Tuning a Minibinder Against an Immunity Repressor

The target is an immunity repressor: MTDEPRSLQIAQRLRGFLYDEGVPAIRLAQALGLSQSKIARRMTGTVALSIDELDVIADILGIRFEWLVTGNGPRFRPTTQD

The starting design is a 91-residue minibinder: MSDEEILEKIREKYRALMKSENPNLLFEDVLFQILYLADRISPEAGRKLRKLADEFTAKSDDEYDPEDERKFMARMMKEIEEFAEEKKKRQ

Folding the sequences together gives this model.
Amino acid sequence: MTDEPRSLQIAQRLRGFLYDEGVPAIRLAQALGLSQSKIARRMTGTVALSIDELDVIADILGIRFEWLVTGNGPRFRPTTQD
Amino acid sequence: MSDEEILEKIREKYRALMKSENPNLLFEDVLFQILYLADRISPEAGRKLRKLADEFTAKSDDEYDPEDERKFMARMMKEIEEFAEEKKKRQ
């Protein structure tokens, strides 16, 4: 079944990204200004990451917002500005 | 990357957490990796381990007592090890 809530799908994808890229979880907590318990509850999917929180995450990790939210398309932002 | 390779990396961080005087620094890293692996193993593993994490994280404010963190993480490791072993038996 692939009908898990969107917020949980995002949390699952983000946990996989942190694992794949070796990014320490503290980077997310610091960037979002969240306590240990608050970041944990978002990363479990219990509390949905807000749109603003997702923007911050995508910015600090250099990933595409669409990929973070949907899983579609390339993971990383382009490295060039046209 | 196989589930076994992921589990071994988790074990390494878990051992570091258990030896640390300040497990807070490693807590989220180990937690998030366990949950990542649990979802890979099965929906049942993912649900159970997320529920345990929810119960723990709901109990306190911003800082956990180190002994409570170690107890919780030991429970999470026991559960993920059991789920991983059960999956191996079915293969």

All structures and binding effects here are inferred by computation, not observed in experiments.

The site is mostly helical. One target helix presents L8, Q12, R15, G16 and Y19, another presents Q36, S37, I39, A40, R41, M43 and T44, and A25 lies between them in sequence. The binder lays its second helix across this surface, while its first helix reaches the target's Y19 and its third runs past R41, T44 and T46. Each variant is made from the best design so far and judged against it, and only improvements carry forward.

If D39A went into the binder, would the complex be more or less stable? Much less stable, by prediction. The binder's D39, on the second helix, hydrogen-bonds to the target's Q12 and forms a salt bridge with R15. Alanine can do neither, which may be why no reliable bound arrangement emerges.

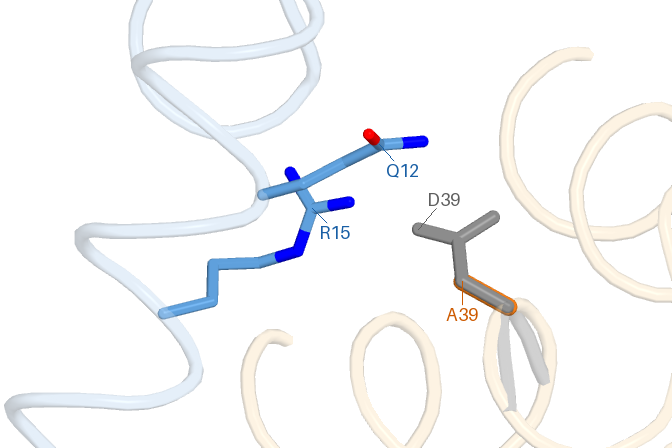
D39A laid onto the earlier design's pose, with the old side chain gray, the new one orange, and target residues Q12 and R15 blue. In every panel, a dashed line is a polar contact in that particular model; a bond that most other predictions lack is treated as absent in the text.

How does N24A+D29H+D54Y look for binding? Poor; predicted binding deteriorates sharply. The binder's N24 only grazes the target's Q36, but its D29 hydrogen-bonds to the target backbone at A25, and its D54 to the target's T44 and T46. With rings replacing both aspartates, the binder cannot be placed with confidence, though no single substitution can be blamed.

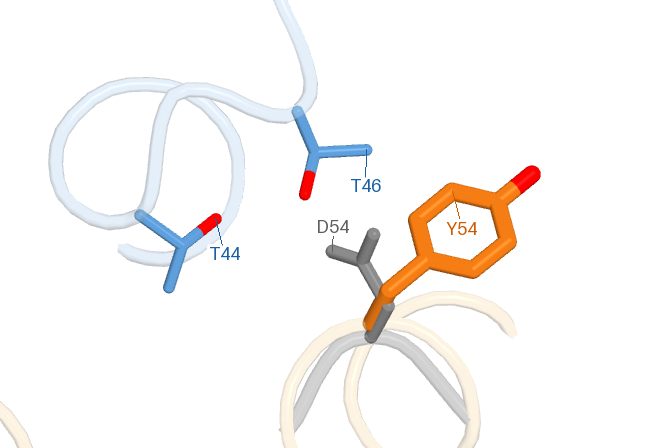
D54Y beside target residues T44 and T46.

Gain, loss or no change from D29Y? A large predicted loss, again without a dependable pose. A short carboxylate is well suited to accepting a hydrogen bond from a backbone amide. Tyrosine probably cannot reproduce that geometry at the target's A25, and may crowd the neighboring loop.

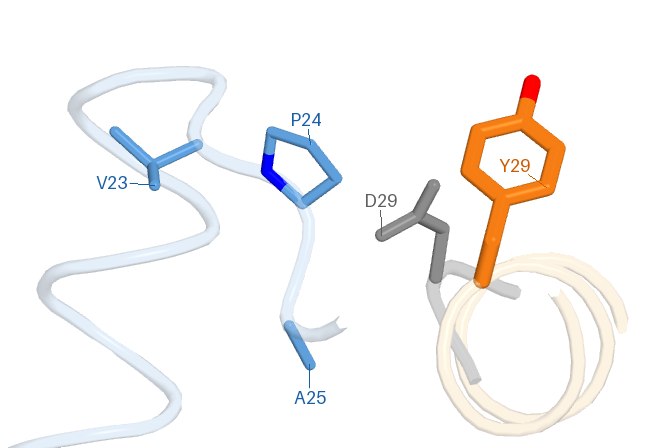
D29Y beside target residues V23, P24 and A25.

Would E28L make the binder better? Probably, yes, and by a wide predicted margin. On the second helix, glutamate hydrogen-bonds to the target's Q36. Leucine gives up that bond but rests against Q36 and also A25, I39 and A40, suggesting that this patch rewards nonpolar coverage. The binder's D54 and T57 also gain hydrogen bonds to the target's R41. This variant becomes the best design so far.

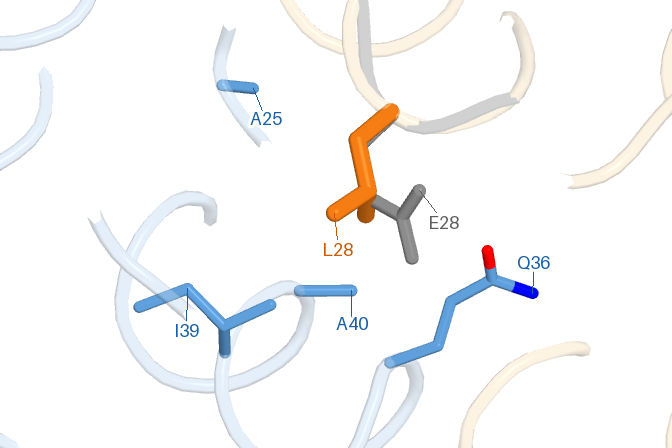
E28L among target residues A25, Q36, I39 and A40.

Does Q33A leave binding unchanged? Yes, about unchanged in the prediction. Alanine on the second helix still touches the target's Y19, so the glutamine amide seems to add little. The binder keeps Q33.

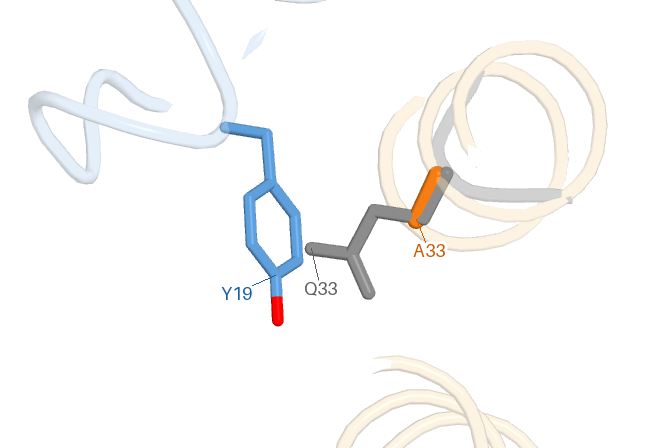
Q33A beside the target's Y19.

With D29S in the binder, would the complex be more or less stable? It is predicted to be less stable. Serine only brushes the target's P24 and A25, and the backbone hydrogen bond disappears. Since a small replacement also suffers, bulk alone seems not to explain the tyrosine result; aspartate's bond probably matters in itself.

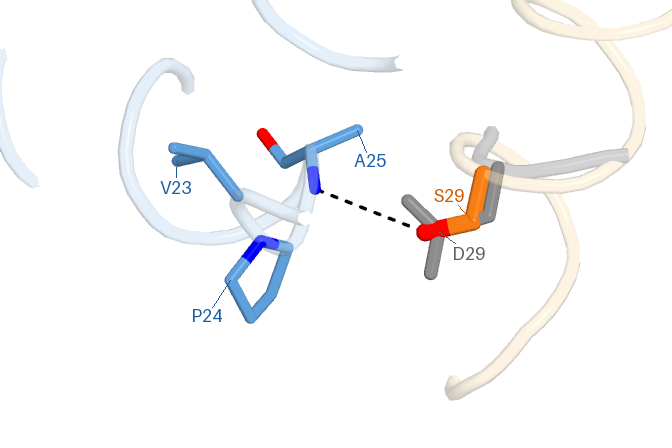
D29S near target residues V23, P24 and A25.

How does S60Q look for binding? Unremarkable, with predicted binding about the same. This binder loop position skims the target's S37, and glutamine adds only a glancing approach to Q36. Contacts around the target's T44 shift without net benefit, and the substitution is set aside.

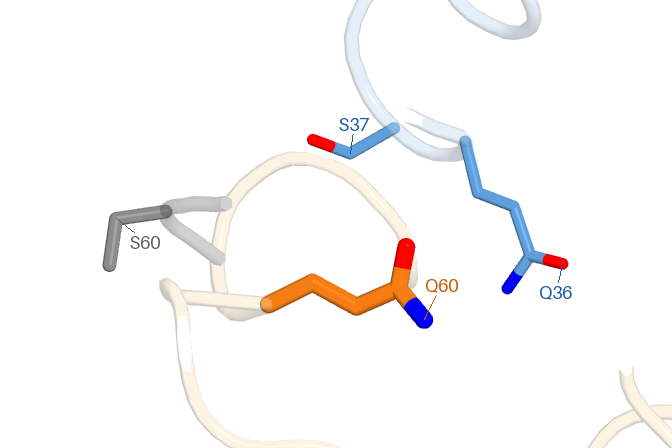
S60Q near target residues Q36 and S37, with the old binder laid onto the new pose.

Gain, loss or no change from F27L+D29L+Q33L? A heavy computed loss. These second-helix positions ordinarily meet the target's Q36, A25 and Y19, respectively, but the variant has no trustworthy bound structure. Losing the binder's D29 is a plausible cause given the earlier results, although the other substitutions may contribute.

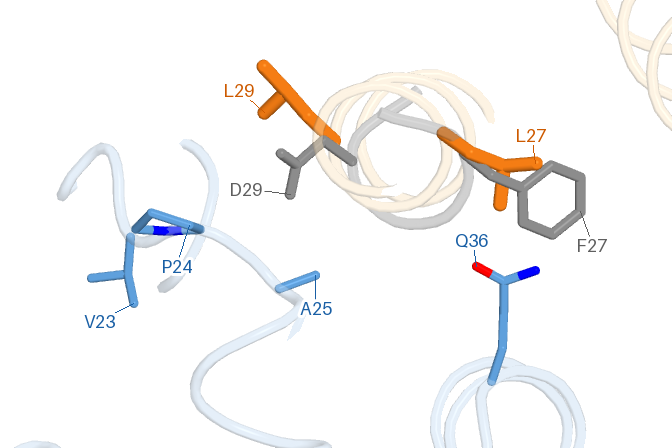
D29L and F27L laid onto the earlier design's pose, with target residues V23, P24, A25 and Q36.

Would F32V make the binder better? Probably not; predicted binding looks worse. From the second helix, phenylalanine spans the target's R15, A25, A40 and M43. Valine holds on to just R15 and M43. New contacts appear elsewhere, but apparently do not make up for the broad ring.

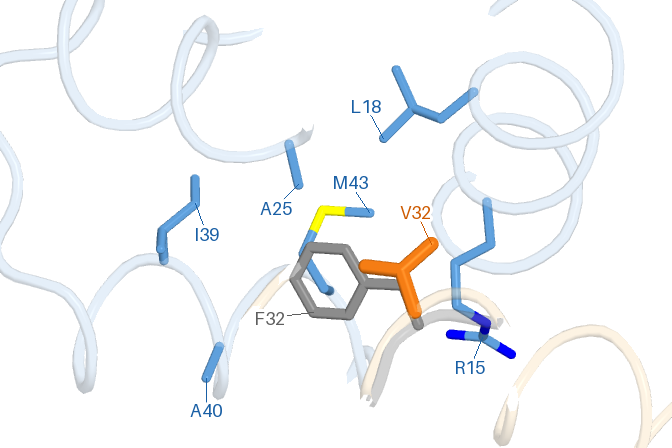
F32V among target residues R15, L18, A25, I39, A40 and M43.

Does A58S leave binding unchanged? Essentially yes, as modelled. Either side chain on the third helix scarcely reaches the target's R41. The binder's D54 and T57 lose their polar links to that arginine at no evident cost, which suggests those links are dispensable. Serine is not adopted.

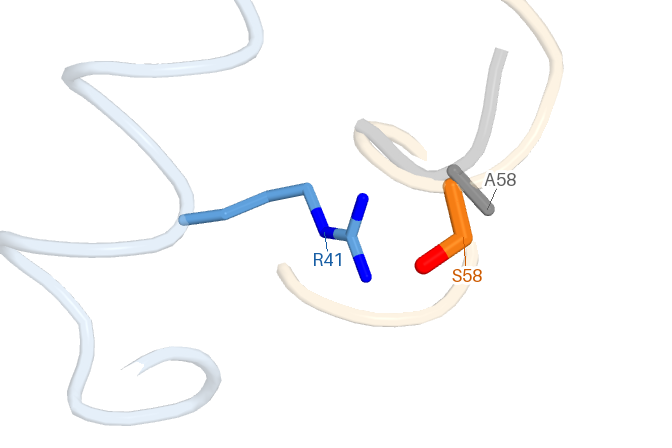
A58S near the target's R41.

If I6N+L28F+Y64M went in, would the complex be more or less stable? Far less stable, the prediction says. On the first helix, asparagine keeps isoleucine's contact with the target's Y19 and adds a hydrogen bond. But phenylalanine at binder position 28 loses the target's A25 and I39, and methionine in the loop gives up tyrosine's hold on the target's Q36 and S37. Poorer packing is a likely explanation, with each substitution's share unknown.

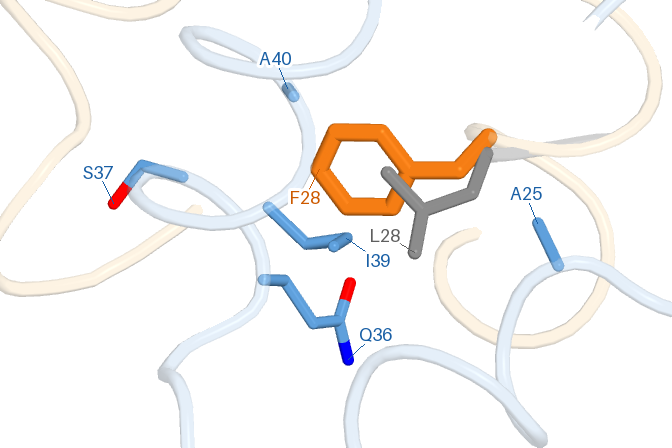
L28F among target residues A25, Q36, S37, I39 and A40.

How does F27Y look for binding? Poor; computed binding deteriorates. Both rings lie against the target's Q36, so the local contact does not explain the result. Next door, the binder's L28 loses touch with the target's I39, hinting that the added hydroxyl alters how the second helix sits.

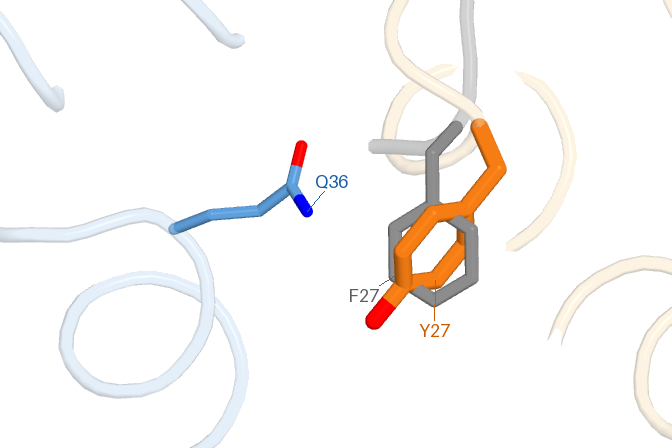
F27Y beside the target's Q36.

Gain, loss or no change from D29F+F32L+K59R? A large modelled loss, with the bound position left uncertain. The binder's K59, on the third helix, hardly meets the target's S37. The likelier causes are the other substitutions, which remove the carboxylate bonded to the target's A25 and shrink the side chain covering its A40 and M43.

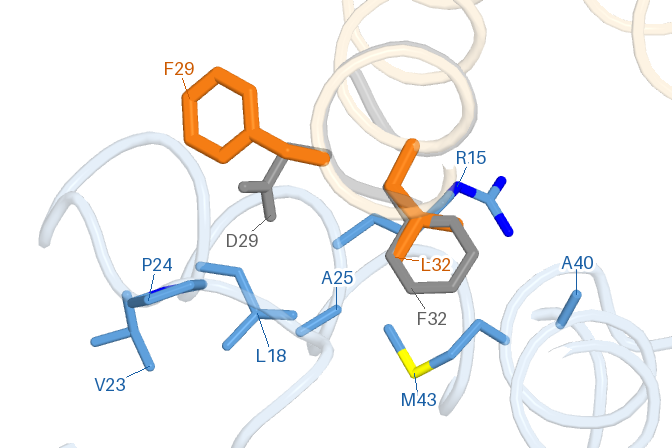
F32L and D29F with target residues including R15, P24, A25, A40 and M43.

Would K9M+F32V+Y36F make the binder better? Probably not; it is predicted to be much worse. Binder position 9 stays at the fringe of the target's Y19, and phenylalanine at binder position 36 covers the target's G16 and Y19 as tyrosine does. Valine again loses the target's A40. The drop exceeds that from F32V alone, and the contacts do not clearly say why.

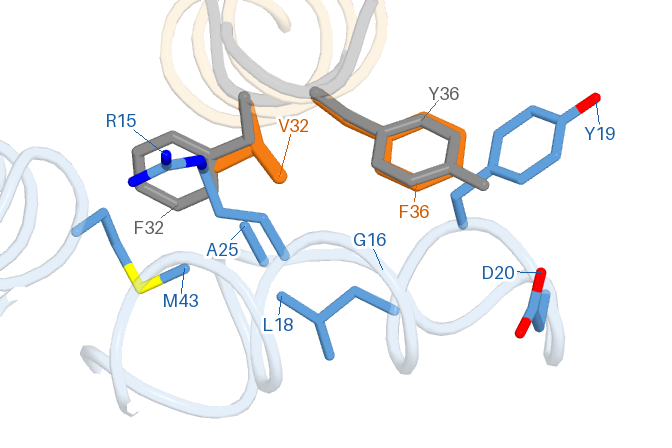
F32V and Y36F with target residues including R15, G16, Y19, A25 and M43.

Does Q33M leave binding unchanged? Yes, predicted binding holds about level. Methionine meets the target's Y19 just as glutamine and alanine do, so this position appears tolerant of both size and polarity. Glutamine stays.

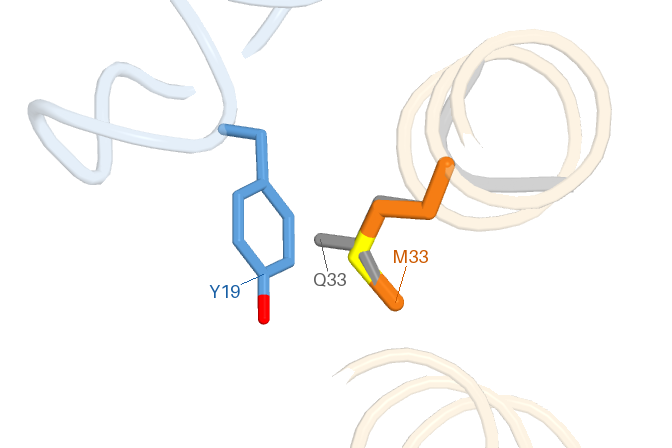
Q33M beside the target's Y19.

With L28A in the binder, would the complex be more or less stable? It is expected to be much less stable. Alanine barely reaches the target's A25 and Q36 and loses I39 and A40 altogether. Removing glutamate's charge therefore seems insufficient: the patch appears to need a nonpolar side chain of leucine's reach and shape.

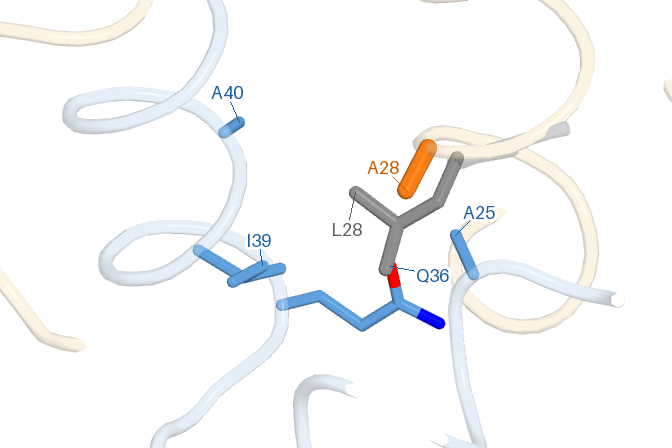
L28A among target residues A25, Q36, I39 and A40.

How does Y36H+A58E+S60N look for binding? Promising: predicted binding improves. Histidine preserves the ring contact with the target's G16 and Y19, glutamate remains marginal to its R41, and asparagine skims its K38 instead of S37. Elsewhere, the binder's N24 gains a hydrogen bond to the target's Q36, and the binder's R50 and D54 engage the target's T44. The benefit may be indirect and cannot be assigned to one substitution. All three join E28L in the best design so far.

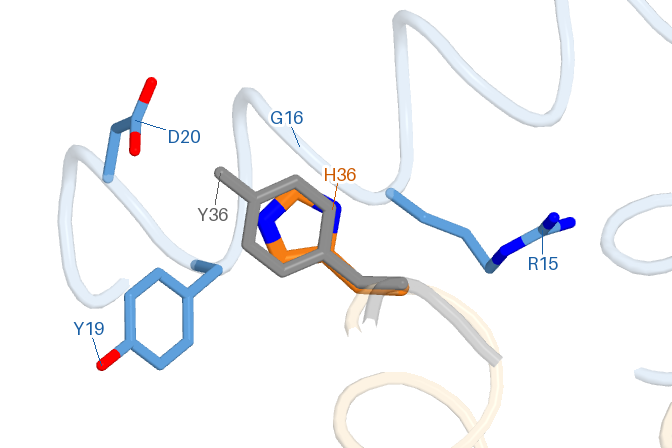
Y36H beside target residues R15, G16, Y19 and D20.

Gain, loss or no change from I6L? A predicted loss. Both isomers lean on the target's Y19 from the first helix, so the contacts offer no clear reason. Isoleucine's branching may simply fit this spot better.

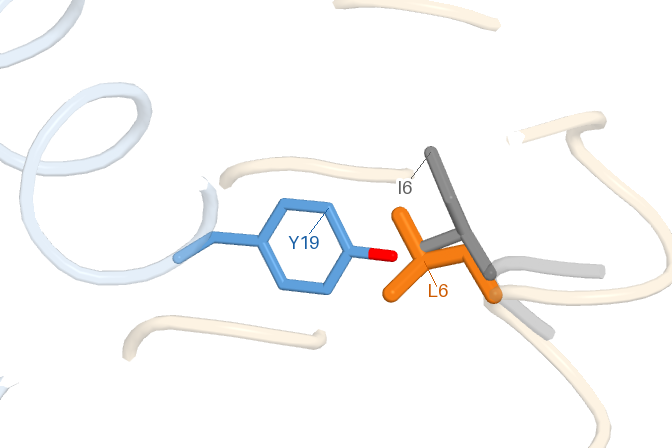
I6L beside the target's Y19.

Would M1S make the binder better? Probably, yes; modelled binding improves. Serine at the binder's N-terminus largely gives up methionine's contact with the target's Y19, while the binder's K9 now settles against that ring. Perhaps the smaller residue makes room for lysine's hydrocarbon stem. M1S is kept.

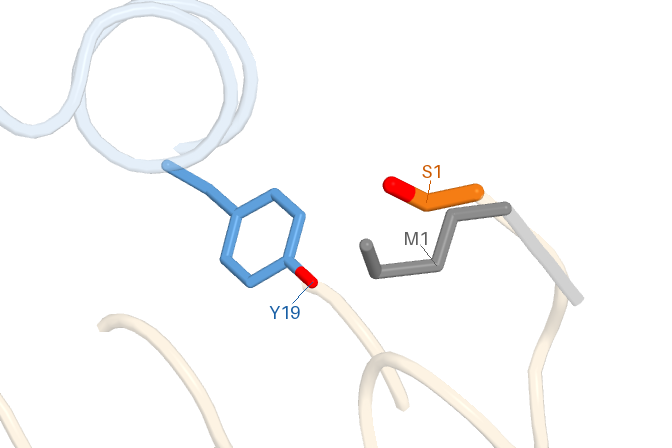
M1S near the target's Y19.

The best design overall carries M1S+E28L+Y36H+A58E+S60N. Its interface is confidently modelled, and its predicted binding is far better than that of the starting design.

Its sequence is: SSDEEILEKIREKYRALMKSENPNLLFLDVLFQILHLADRISPEAGRKLRKLADEFTEKNDDEYDPEDERKFMARMMKEIEEFAEEKKKRQ

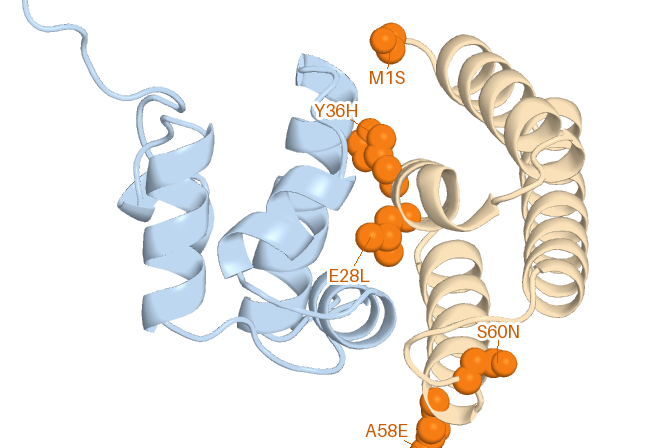
The whole final complex, with the target pale blue, the binder pale orange, and side chains that differ from the start as orange spheres.

So what does this target want from a binder? The predictions favor a second helix that combines fitted nonpolar packing with polar anchors. They favor leucine at binder position 28 against the target's A25, Q36 and I39, and phenylalanine at 32 across its R15, A25, A40 and M43. The anchors are aspartates, at binder position 29 for the target's A25 backbone and at 39 for its Q12 and R15.

Around that core, the predictions prefer the binder's F27 to tyrosine, I6 to leucine, and S1 to methionine. The binder's H36, E58 and N60 are supported only as a group, and its D54 bonds to the target's T44 and T46 but is never tested alone. Binder positions 33, 58 and 60 tolerate the single substitutions tried. What the predictions discourage is replacing either anchoring aspartate, shrinking the side chain at 28 or 32, or facing the nonpolar patch with glutamate at 28.